Researcher: The target is an archaeal peptidase A2 domain-containing protein: MSSFGIETMSESTTFDYIDNDPLVVVTLVNSVSNKKVNAYAYLDTGSDAVVVPRDLWLKLGLEMTHRSNVSAVGGIVTAWYTRINLEFLENKHRNIIAFYQDDGDVLIGRNILDKYSVTFDGRNSKLSIL

The starting antibody Fv, numbered sequentially along each chain, is: VH: QVQLVQSGAEVKETGESLNISCKVSGNDDVVYPLSWVRQMPGNGLEWMGRIILYRGKPNYRPSFQGHVTISADKSTSTAYLQWRSLKASDTAMYYCARLYVTQNSKNQLTEYFDIWGQGTMVTVSS VL: EIVMTQSPLTLPVTPGAPASISCRSSQSLQKSERNNALDWYLQKPGQSPQLLIYLASKRASGVPDRFSGSGSGTDFTLKISRVEAEDVGVYYCMQSKKRYDFGQGTRLEIK

Backbone model:
């Protein structure tokens, strides 16, 4: 049997779901002020980009100075955004787009997720990230 | 400086409803989860559940699931612990506690309760 | 759920003497080669709990160096090198690997 494969795969980071969801902890950074917060973030393959809810947006001191029209289910909506830094799994992701949202989770979208190999094991409520 | 300020002591009868609160005040570092911890008279500490305020979705110890409701009001940075129908066995001290969370380079969490509320004593008589 | 078992449940100590409290978990608390998800809390009489030790061995801010934690896997120890009057209270271990479970507590008393 492939015990060699198991040991190789053990170099991946494996952890339990948090609150029954595929959450991780990330550090969000205002790149201008250097304010930082640690936040629980939902790994969301359905999101193209990072989303930051109002409470954390305000705590980080982020500005709502840029807007874009984006396509969503039900039509075009106006979205406010800025650029932040994000730290995740020893990696510093600089100058990434973060969208404002009044309510909801911090979302880690595909602009971050596609840099990793992510396994969602719902049967065992576990994440594995390479 | 962050403080957790809990609502005052309660004296209730069995079958009554109750809602107790925990407000984060002072510094606005509210991103960390708030937990409720029960201490029955003469007994130790028992984690009941937690809520991440900006998510509003509670996580319960299974033995408390369906027996209490944990909720939050993000606009006031307040978490709540609620009973629909109190039992005499609900007589206890209830603490809220902030879970400080960081991660290491392997996304392994370091978690500990760094700030505790003053406690809310709930007395339920039959 | 991880069962946390402390011993002794009551610990009378002569002032100035050392004290040792044991905590055993039903599952390994090791998260990495060097990190164990085990904390120690002290609840002084009439007060809320306060953190003493995290990650099995790291002292929280403001905690005197007479407190030390050790152990790994399933066996952990809190030591007080010289017990002082203000150390009276109930000591709890807690695991944070899989949600949170407290031990039943150890009441430290001055005899």
């Amino acid at each position: 049997m492939s015990s060699f494969g198991i040991e190789t795969m053990s170099e991946s980071t494996t952890f339990d779901y948090i609150d029954n969801d595929p959450l991780v902890v990330v550090t969000l950074v205002n790149s201008v002020s250097n304010k930082k917060v640690n936040a629980y973030a939902y790994l969301d393959t359905g999101s193209d980009a990072v989303v930051v809810p109002r409470d954390l947006w305000l705590k980080l001191g982020l500005e709502m100075t840029h807007r874009s029209n984006v396509s969503a289910v039900g039509g075009i909506v106006t979205a406010w955004y800025t650029r932040i830094n994000l730290e995740f799994l020893e990696n510093k992701h600089r100058n990434i787009i973060a969208f404002y949202q009044d309510d909801g989770d911090v979302l880690i979208g595909r602009n971050i997720l596609d840099k990793y190999s992510v396994t969602f094991d719902g049967r065992n409520s576990k994440l594995s990230i390479l | 400086q962050v403080q957790l300020v809990q609502s005052g002591a309660e004296v209730k009868e069995t079958g009554e409803s109750l809602n107790i609160s925990c407000k984060v005040s002072g510094n606005d570092d509210v991103v960390y989860p708030l937990s409720w911890v029960r201490q029955m008279p003469g007994n130790g500490l028992e984690w009941m559940g937690r809520i991440i305020l900006y998510r509003g979705k509670p996580n319960y110890r299974p033995s408390f699931q369906g027996h209490v409701t944990i909720s939050a009001d993000k606009s006031t940075s307040t978490a709540y612990l609620q009973w629909r129908s109190l039992k005499a066995s609900d007589t206890a001290m209830y603490y809220c506690a902030r879970l400080y969370v960081t991660q290491n380079s392997k996304n392994q969490l370091t978690e500990y309760f760094d700030i505790w509320g003053q406690g809310t004593m709930v007395t339920v008589s039959s | 759920e991880i069962v946390m078992t402390q011993s002794p449940l009551t610990l009378p100590v002569t002032p100035g003497a050392p004290a040792s409290i044991s905590c055993r978990s039903s599952q390994s608390l090791q998260k990495s080669e060097r990190n164990n998800a085990l904390d120690w809390y002290l609840q002084k009489p009439g007060q809320s709990p306060q953190l003493l030790i995290y990650l099995a061995s790291k002292r929280a801010s403001g905690v005197p160096d007479r407190f030390s934690g050790s152990g790994s896997g399933t066996d952990f120890t809190l030591k007080i090198s010289r017990v002082e009057a203000e150390d009276v209270g109930v000591y709890y271990c807690m695991q944070s690997k899989k949600r949170y479970d407290f031990g039943q507590g150890t009441r430290l008393e001055i005899k």

Modeller: All structures and effects here are computational, so each verdict comes from a predicted interface rather than an assay.

Researcher: What does VH Asn59Arg do?

Modeller: It is predicted to be deleterious. Asn59, in CDR-H2, rests against target Asp19, but with arginine the complex has no reliable placement. A nearby acid is evidently no guarantee that a positive charge will fit. The starting design remains the template.

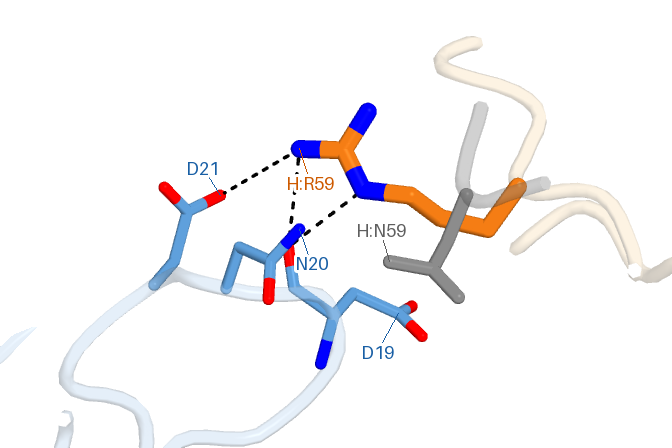
VH Asn59Arg near target Asp19 and Asp21, with the old side chain gray, the new one orange and target residues blue. Here and below, any dashes link polar atoms that lie close in one sampled model; only those that persist from model to model count as bonds in the text.

Researcher: And VH Glu111Phe, in CDR-H3?

Modeller: The modelled interface deteriorates sharply, and the mutant cannot be docked with confidence. Glu111 only grazes target Tyr40, so its contacts don't explain the loss.

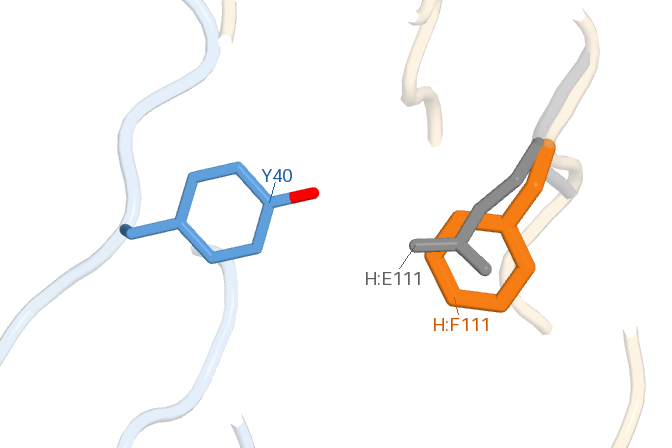
VH Glu111Phe laid onto the template's pose, beside target Tyr40.

Researcher: How about VH Asn107Phe, in the same loop?

Modeller: That is predicted to be neutral. The ring lies against target Thr13, Phe15 and Leu89, just as asparagine does, and the VH Asn27 backbone gains a hydrogen bond to target Lys59. Extra hydrophobic bulk here brings no clear return, so the template keeps Asn107.

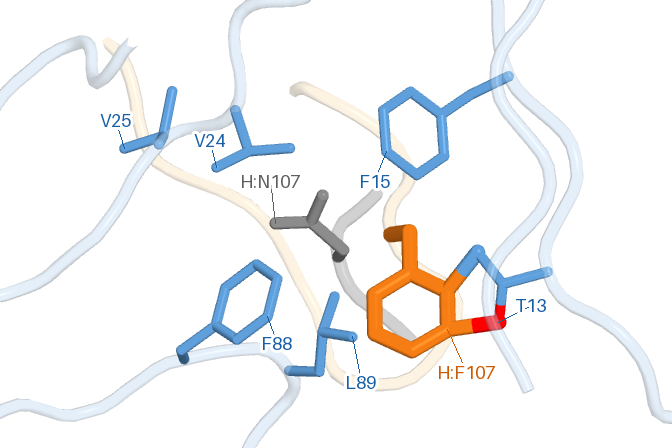
VH Asn107Phe with target Thr13, Phe15 and Leu89.

Researcher: What happens with VH Arg55Leu?

Modeller: It is predicted to impair binding severely, leaving no trustworthy pose. This CDR-H2 arginine forms salt bridges with target Asp21 and Asp105 while leaning on Leu23. Leucine could supply hydrophobic contact, but it cannot pair with the acids, which probably accounts for the loss.

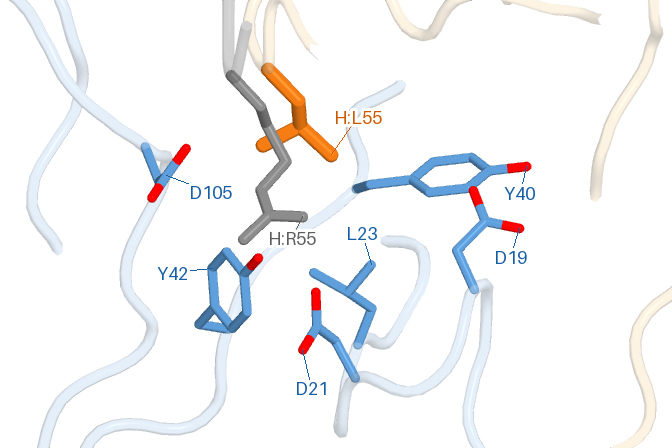
VH Arg55Leu among target Asp21, Leu23 and Asp105.

Researcher: And its neighbor, with VH Tyr54Glu?

Modeller: That is computed to be highly unfavorable, and the binder's position becomes uncertain. Tyr54 donates a hydrogen bond to the backbone of target Tyr40 and nestles against Leu56 and Val106. A charged glutamate can neither donate that bond nor cover those hydrophobic residues as a ring does.

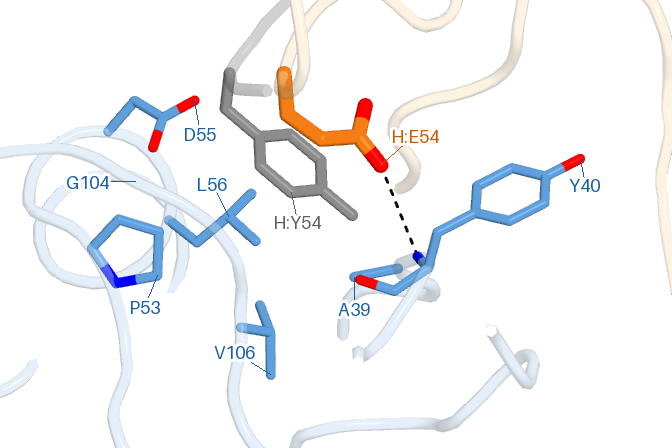
VH Tyr54Glu with target Tyr40, Leu56 and Val106.

Researcher: What about VH Asn104Ser/Lys106Glu together with VL Ser32Asp?

Modeller: The modelled interface improves, and this mutant becomes the template. In CDR-H3, Ser104 hydrogen-bonds to target Glu90, where asparagine had no stable partner. Glu106 loses the lysine's faint touch on target Thr13, and VL position 32, in CDR-L1, makes no lasting contact either way.

The loop's other contacts shift too. VH Gln108 now meets target Phe15 and bonds to the Thr14 backbone, while VH Ser105 and Asn107 give up packing against target Glu90 and Phe15, respectively. No single swap can take the credit.

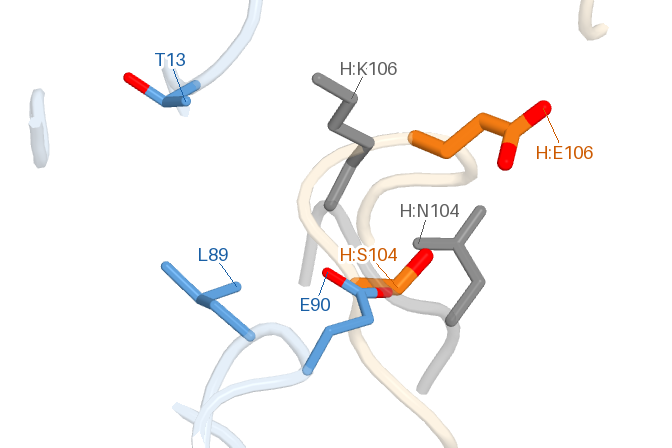
VH Asn104Ser/Lys106Glu near target Thr13, Leu89 and Glu90.

Researcher: How does VH Leu109Tyr fare on that template?

Modeller: The modelled interface is essentially unchanged. Tyrosine keeps this CDR-H3 position's contact with target Ile18 and adds Phe15, but VH Gln103 loses its own contact with Phe15. That looks like an even trade, and Leu109 stays.

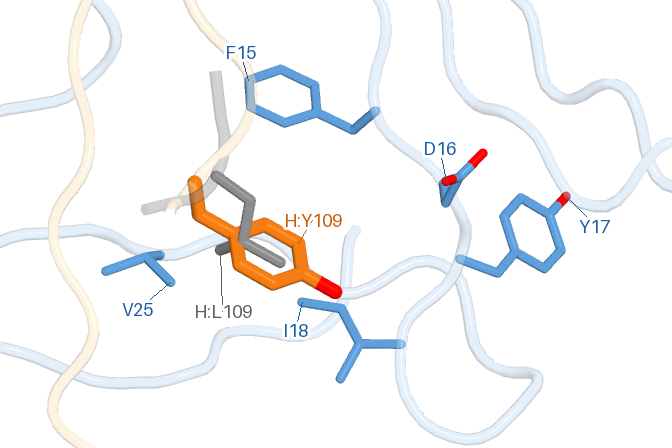
VH Leu109Tyr beside target Phe15 and Ile18.

Researcher: And VH Asn59Tyr?

Modeller: It is predicted to be neutral and is not carried forward. Tyrosine still touches target Asp19 but lacks the hydrogen bond asparagine makes in this template. VH Val31, Asn107 and Leu109 gain packing, while VH Gln108 lets go of target Thr14 and Phe15. Since a large ring fits, size alone seems unlikely to explain the arginine result.

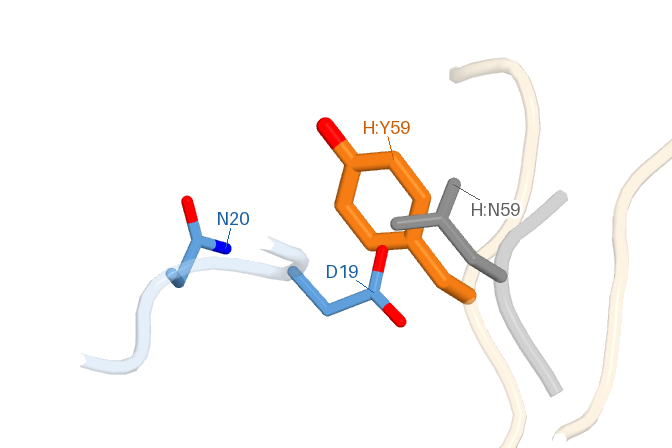
VH Asn59Tyr next to target Asp19 and Asn20.

Researcher: What does VH Ser105Arg do?

Modeller: It is predicted to boost binding greatly, making it the new template. Serine bonds only to target Glu90. Arginine keeps the bond from its own backbone to Glu90, lies along target Glu11, Ser12 and Leu89, and pairs backbone to backbone with Ser12. Its side chain also hydrogen-bonds to the backbones of target Ser12 and Ile129.

VH Gln108 and VL Asp32 gain bonds to target Ser12 as well. Arginine's reach and multiple donors plausibly pin this stretch of the target against CDR-H3.

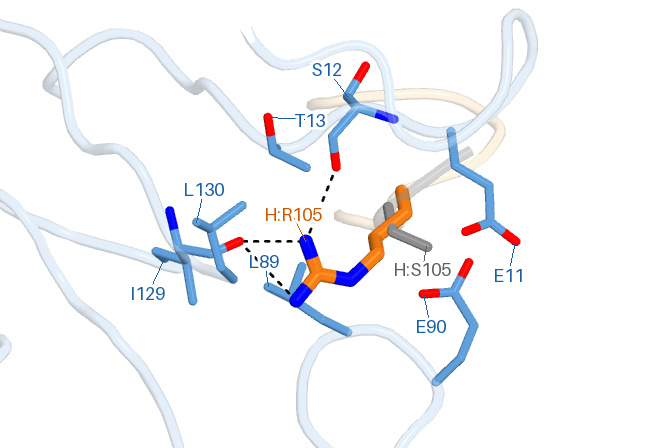
VH Ser105Arg among target Glu11, Ser12, Leu89, Glu90 and Ile129.

Researcher: What about VH Asp29Asn/Ile52Phe/Arg105Lys?

Modeller: The combination is computed to be strongly unfavorable. Lys105 retains only the contact with target Leu89, and VH Gln108 releases target Ser12. In CDR-H1, Asn29 loses the aspartate's salt bridge to target Lys59. Phe52, in CDR-H2, still meets target Tyr40, but VH Tyr54 loses its bond there, although VH Arg55 gains one to target Tyr42. Lysine does not reproduce arginine's network in this mutant, but the blame cannot be apportioned.

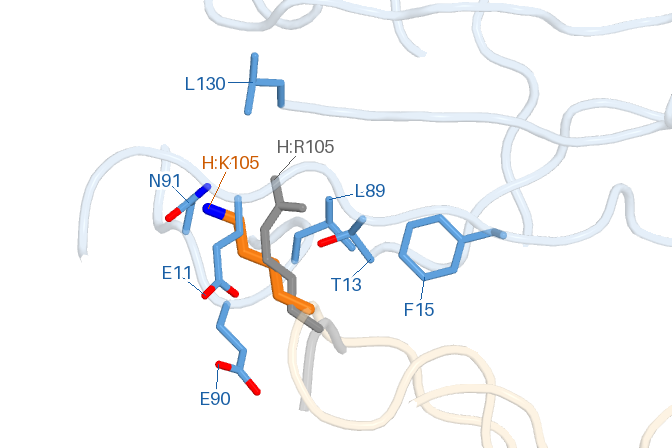
VH Arg105Lys with target Glu11, Leu89 and Glu90.

Researcher: And VH Tyr54Ile/Val101Gln with VL Arg99Asn?

Modeller: The modelled interface deteriorates badly. Ile54 keeps touching target Leu56 but has no hydroxyl for the Tyr40 backbone. Gln101, in CDR-H3, stays against target Tyr40 while losing valine's backbone bond to Asn38. VL position 99, in CDR-L3, has no persistent contact before or after. VH Asn59 also loses its bond to target Asp19. The VH swaps are the likelier causes, though neither is isolated.

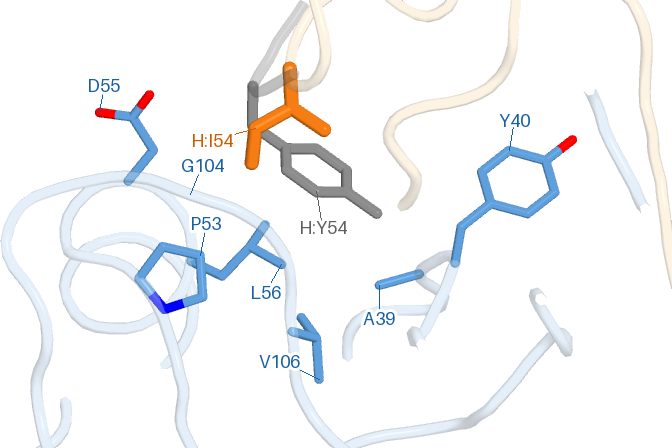
VH Tyr54Ile with target Tyr40, Leu56 and Val106.

Researcher: How does VH Pro33Ala turn out?

Modeller: It is predicted to be beneficial and joins the template. Proline, in CDR-H1, presses against target Tyr40, whereas alanine hardly reaches it, and VH Val31 loses contact with target Leu56. The contacts don't explain the gain; perhaps removing the rigid ring lets nearby residues settle better.

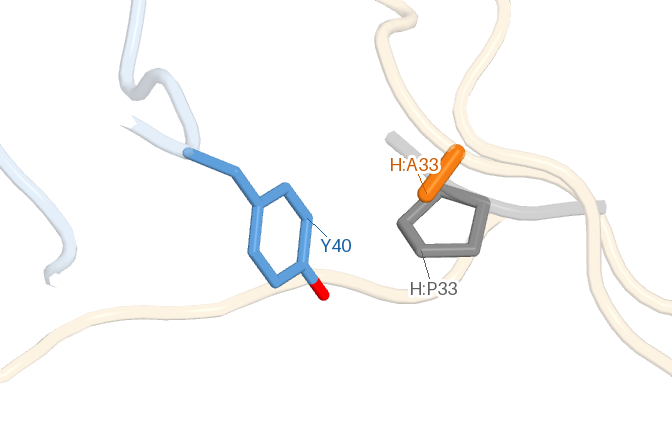
VH Pro33Ala beside target Tyr40.

Researcher: What about VH Tyr54Arg?

Modeller: That is predicted to diminish binding. Arginine keeps target Leu56 and finds a salt bridge to Asp55 and a bond to the Gly104 backbone. However, it abandons tyrosine's contacts with target Ala39, Tyr40 and Val106. VH Asp29 and Val31 pick up target Asn38 as VH Tyr32 and Val101 lose it. The new polar links apparently cannot replace a well-seated ring, so Tyr54 stays.

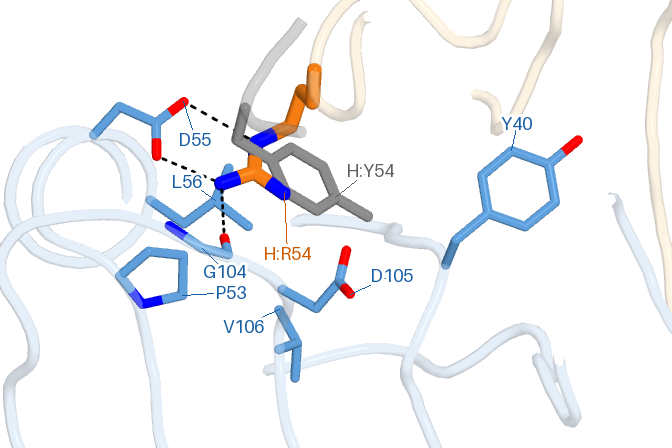
VH Tyr54Arg among target Tyr40, Asp55, Leu56 and Gly104.

Researcher: And VH Val30Ile/Ser104Asn with VL Glu33Ser?

Modeller: Together they are computed to be unfavorable. Ile30, in CDR-H1, only brushes target Val37, which valine contacts firmly. Asn104 rests on target Glu90, which serine only skims in this template, and VL position 33 stays marginal. VH Arg105 loses target Glu11 and its backbone pairing with Ser12, and VH Tyr54 loses target Ala39. Those indirect losses may matter, but cannot be traced to one swap.

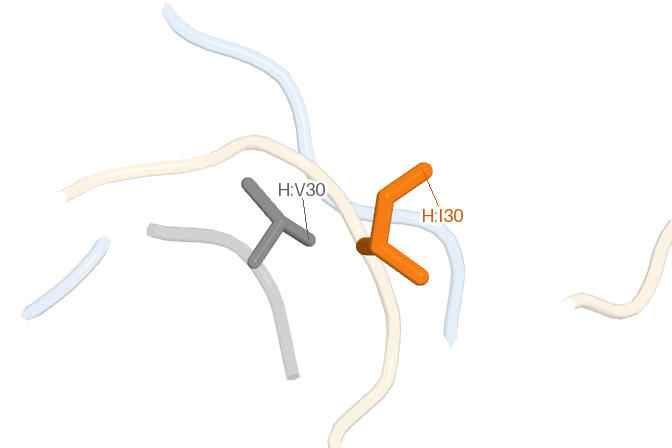
VH Val30Ile, with the template laid onto the mutant's pose and no target residue close enough to draw.

Researcher: What does VH Val101Asp do alone?

Modeller: It is predicted to impair binding heavily. Valine sits against target Val25 and Tyr40, with its backbone bonded to Asn38. Aspartate keeps Tyr40 and hydrogen-bonds to it, but loses the other partners, and VL Asp32 releases target Ser12. Placing a charge on this hydrophobic patch probably costs more than the new bond repays.

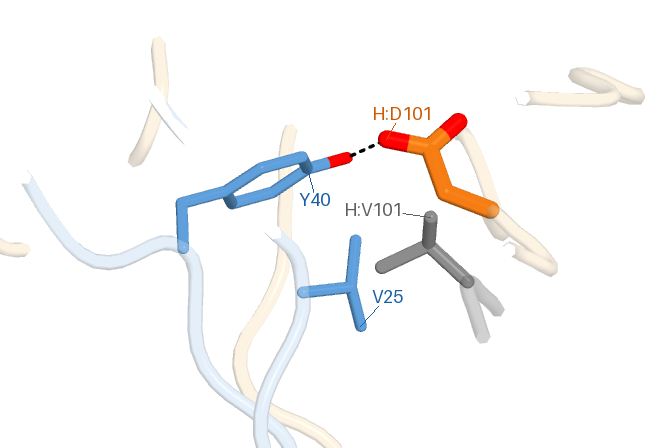
VH Val101Asp beside target Val25 and Tyr40.

Researcher: And VH Ile52Thr?

Modeller: It is computed to be very unfavorable. Threonine still touches target Tyr40 and adds a hydrogen bond to Asp19, with which VH Arg55 also forms a salt bridge. But VH Tyr54 loses its packing with target Ala39, Tyr40 and Val106. Isoleucine may therefore help hold CDR-H2 in the shape that seats Tyr54.

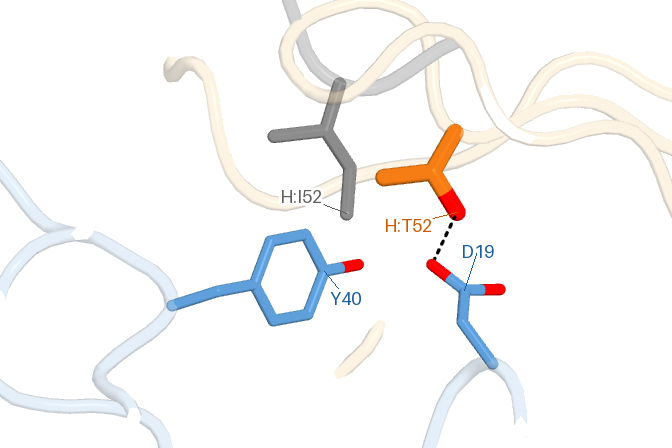
VH Ile52Thr with target Asp19 and Tyr40.

Researcher: What about VH Tyr54Phe/Arg105Thr/Glu111Met?

Modeller: The modelled interface deteriorates drastically, with no dependable pose. Phenylalanine lacks the hydroxyl that bonds to target Tyr40, threonine lacks arginine's reach toward target Ser12 and Ile129, and methionine replaces a residue that only grazes Tyr40. Any of them could contribute.

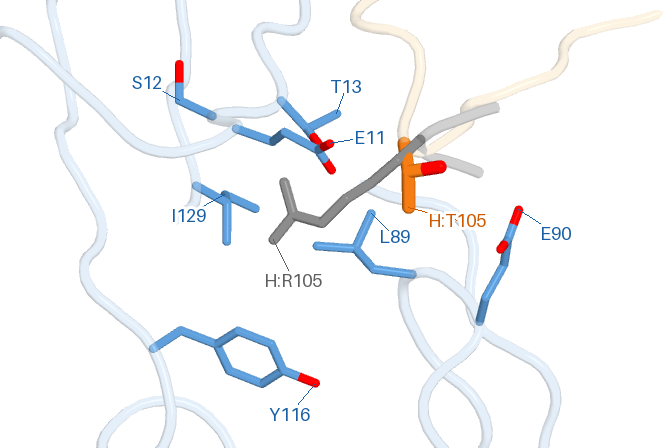
VH Arg105Thr with target Ser12, Glu90 and Ile129.

Researcher: Which design is best overall?

Modeller: The template carrying VH Pro33Ala/Asn104Ser/Ser105Arg/Lys106Glu and VL Ser32Asp. Its interface is modelled with confidence, and it is predicted to bind far better than the start.

Its sequence is: VH: QVQLVQSGAEVKETGESLNISCKVSGNDDVVYALSWVRQMPGNGLEWMGRIILYRGKPNYRPSFQGHVTISADKSTSTAYLQWRSLKASDTAMYYCARLYVTQSRENQLTEYFDIWGQGTMVTVSS VL: EIVMTQSPLTLPVTPGAPASISCRSSQSLQKDERNNALDWYLQKPGQSPQLLIYLASKRASGVPDRFSGSGSGTDFTLKISRVEAEDVGVYYCMQSKKRYDFGQGTRLEIK

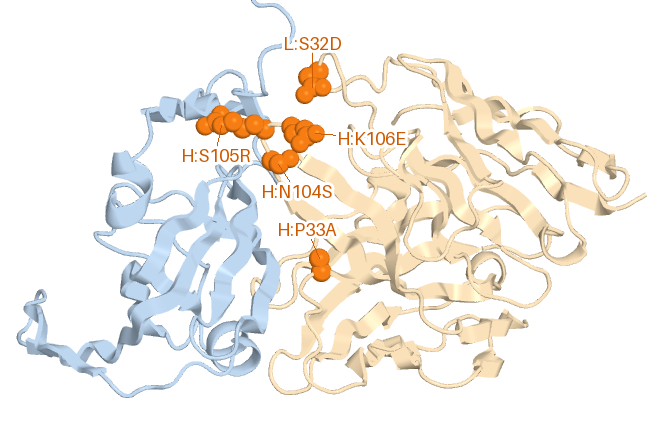
The final complex, with the target pale blue, the binder pale orange and side chains that differ from the start as orange spheres.

Researcher: So what does this target want from a binder?

Modeller: The predictions favor an interface carried mainly by CDR-H2 and CDR-H3. Around target Tyr40, they favor hydrophobic side chains at VH Ile52 and Val101, and the ring and hydroxyl of VH Tyr54. Alanine does better than proline at VH position 33.

They favor arginine at VH position 55, pairing with target Asp21 and Asp105, and at VH position 105, bonding to the backbones of target Ser12 and Ile129. VH Gln108 and VL Asp32 add support at target Ser12.

They disfavor charge at VH positions 54 and 101, threonine at 52, leucine at 55, arginine at 59 and phenylalanine at 111. Aromatics at VH positions 59, 107 and 109 are tolerated without clear gain. Above all, the predictions disfavor buying a new hydrogen bond or salt bridge at the cost of the packing around target Tyr40.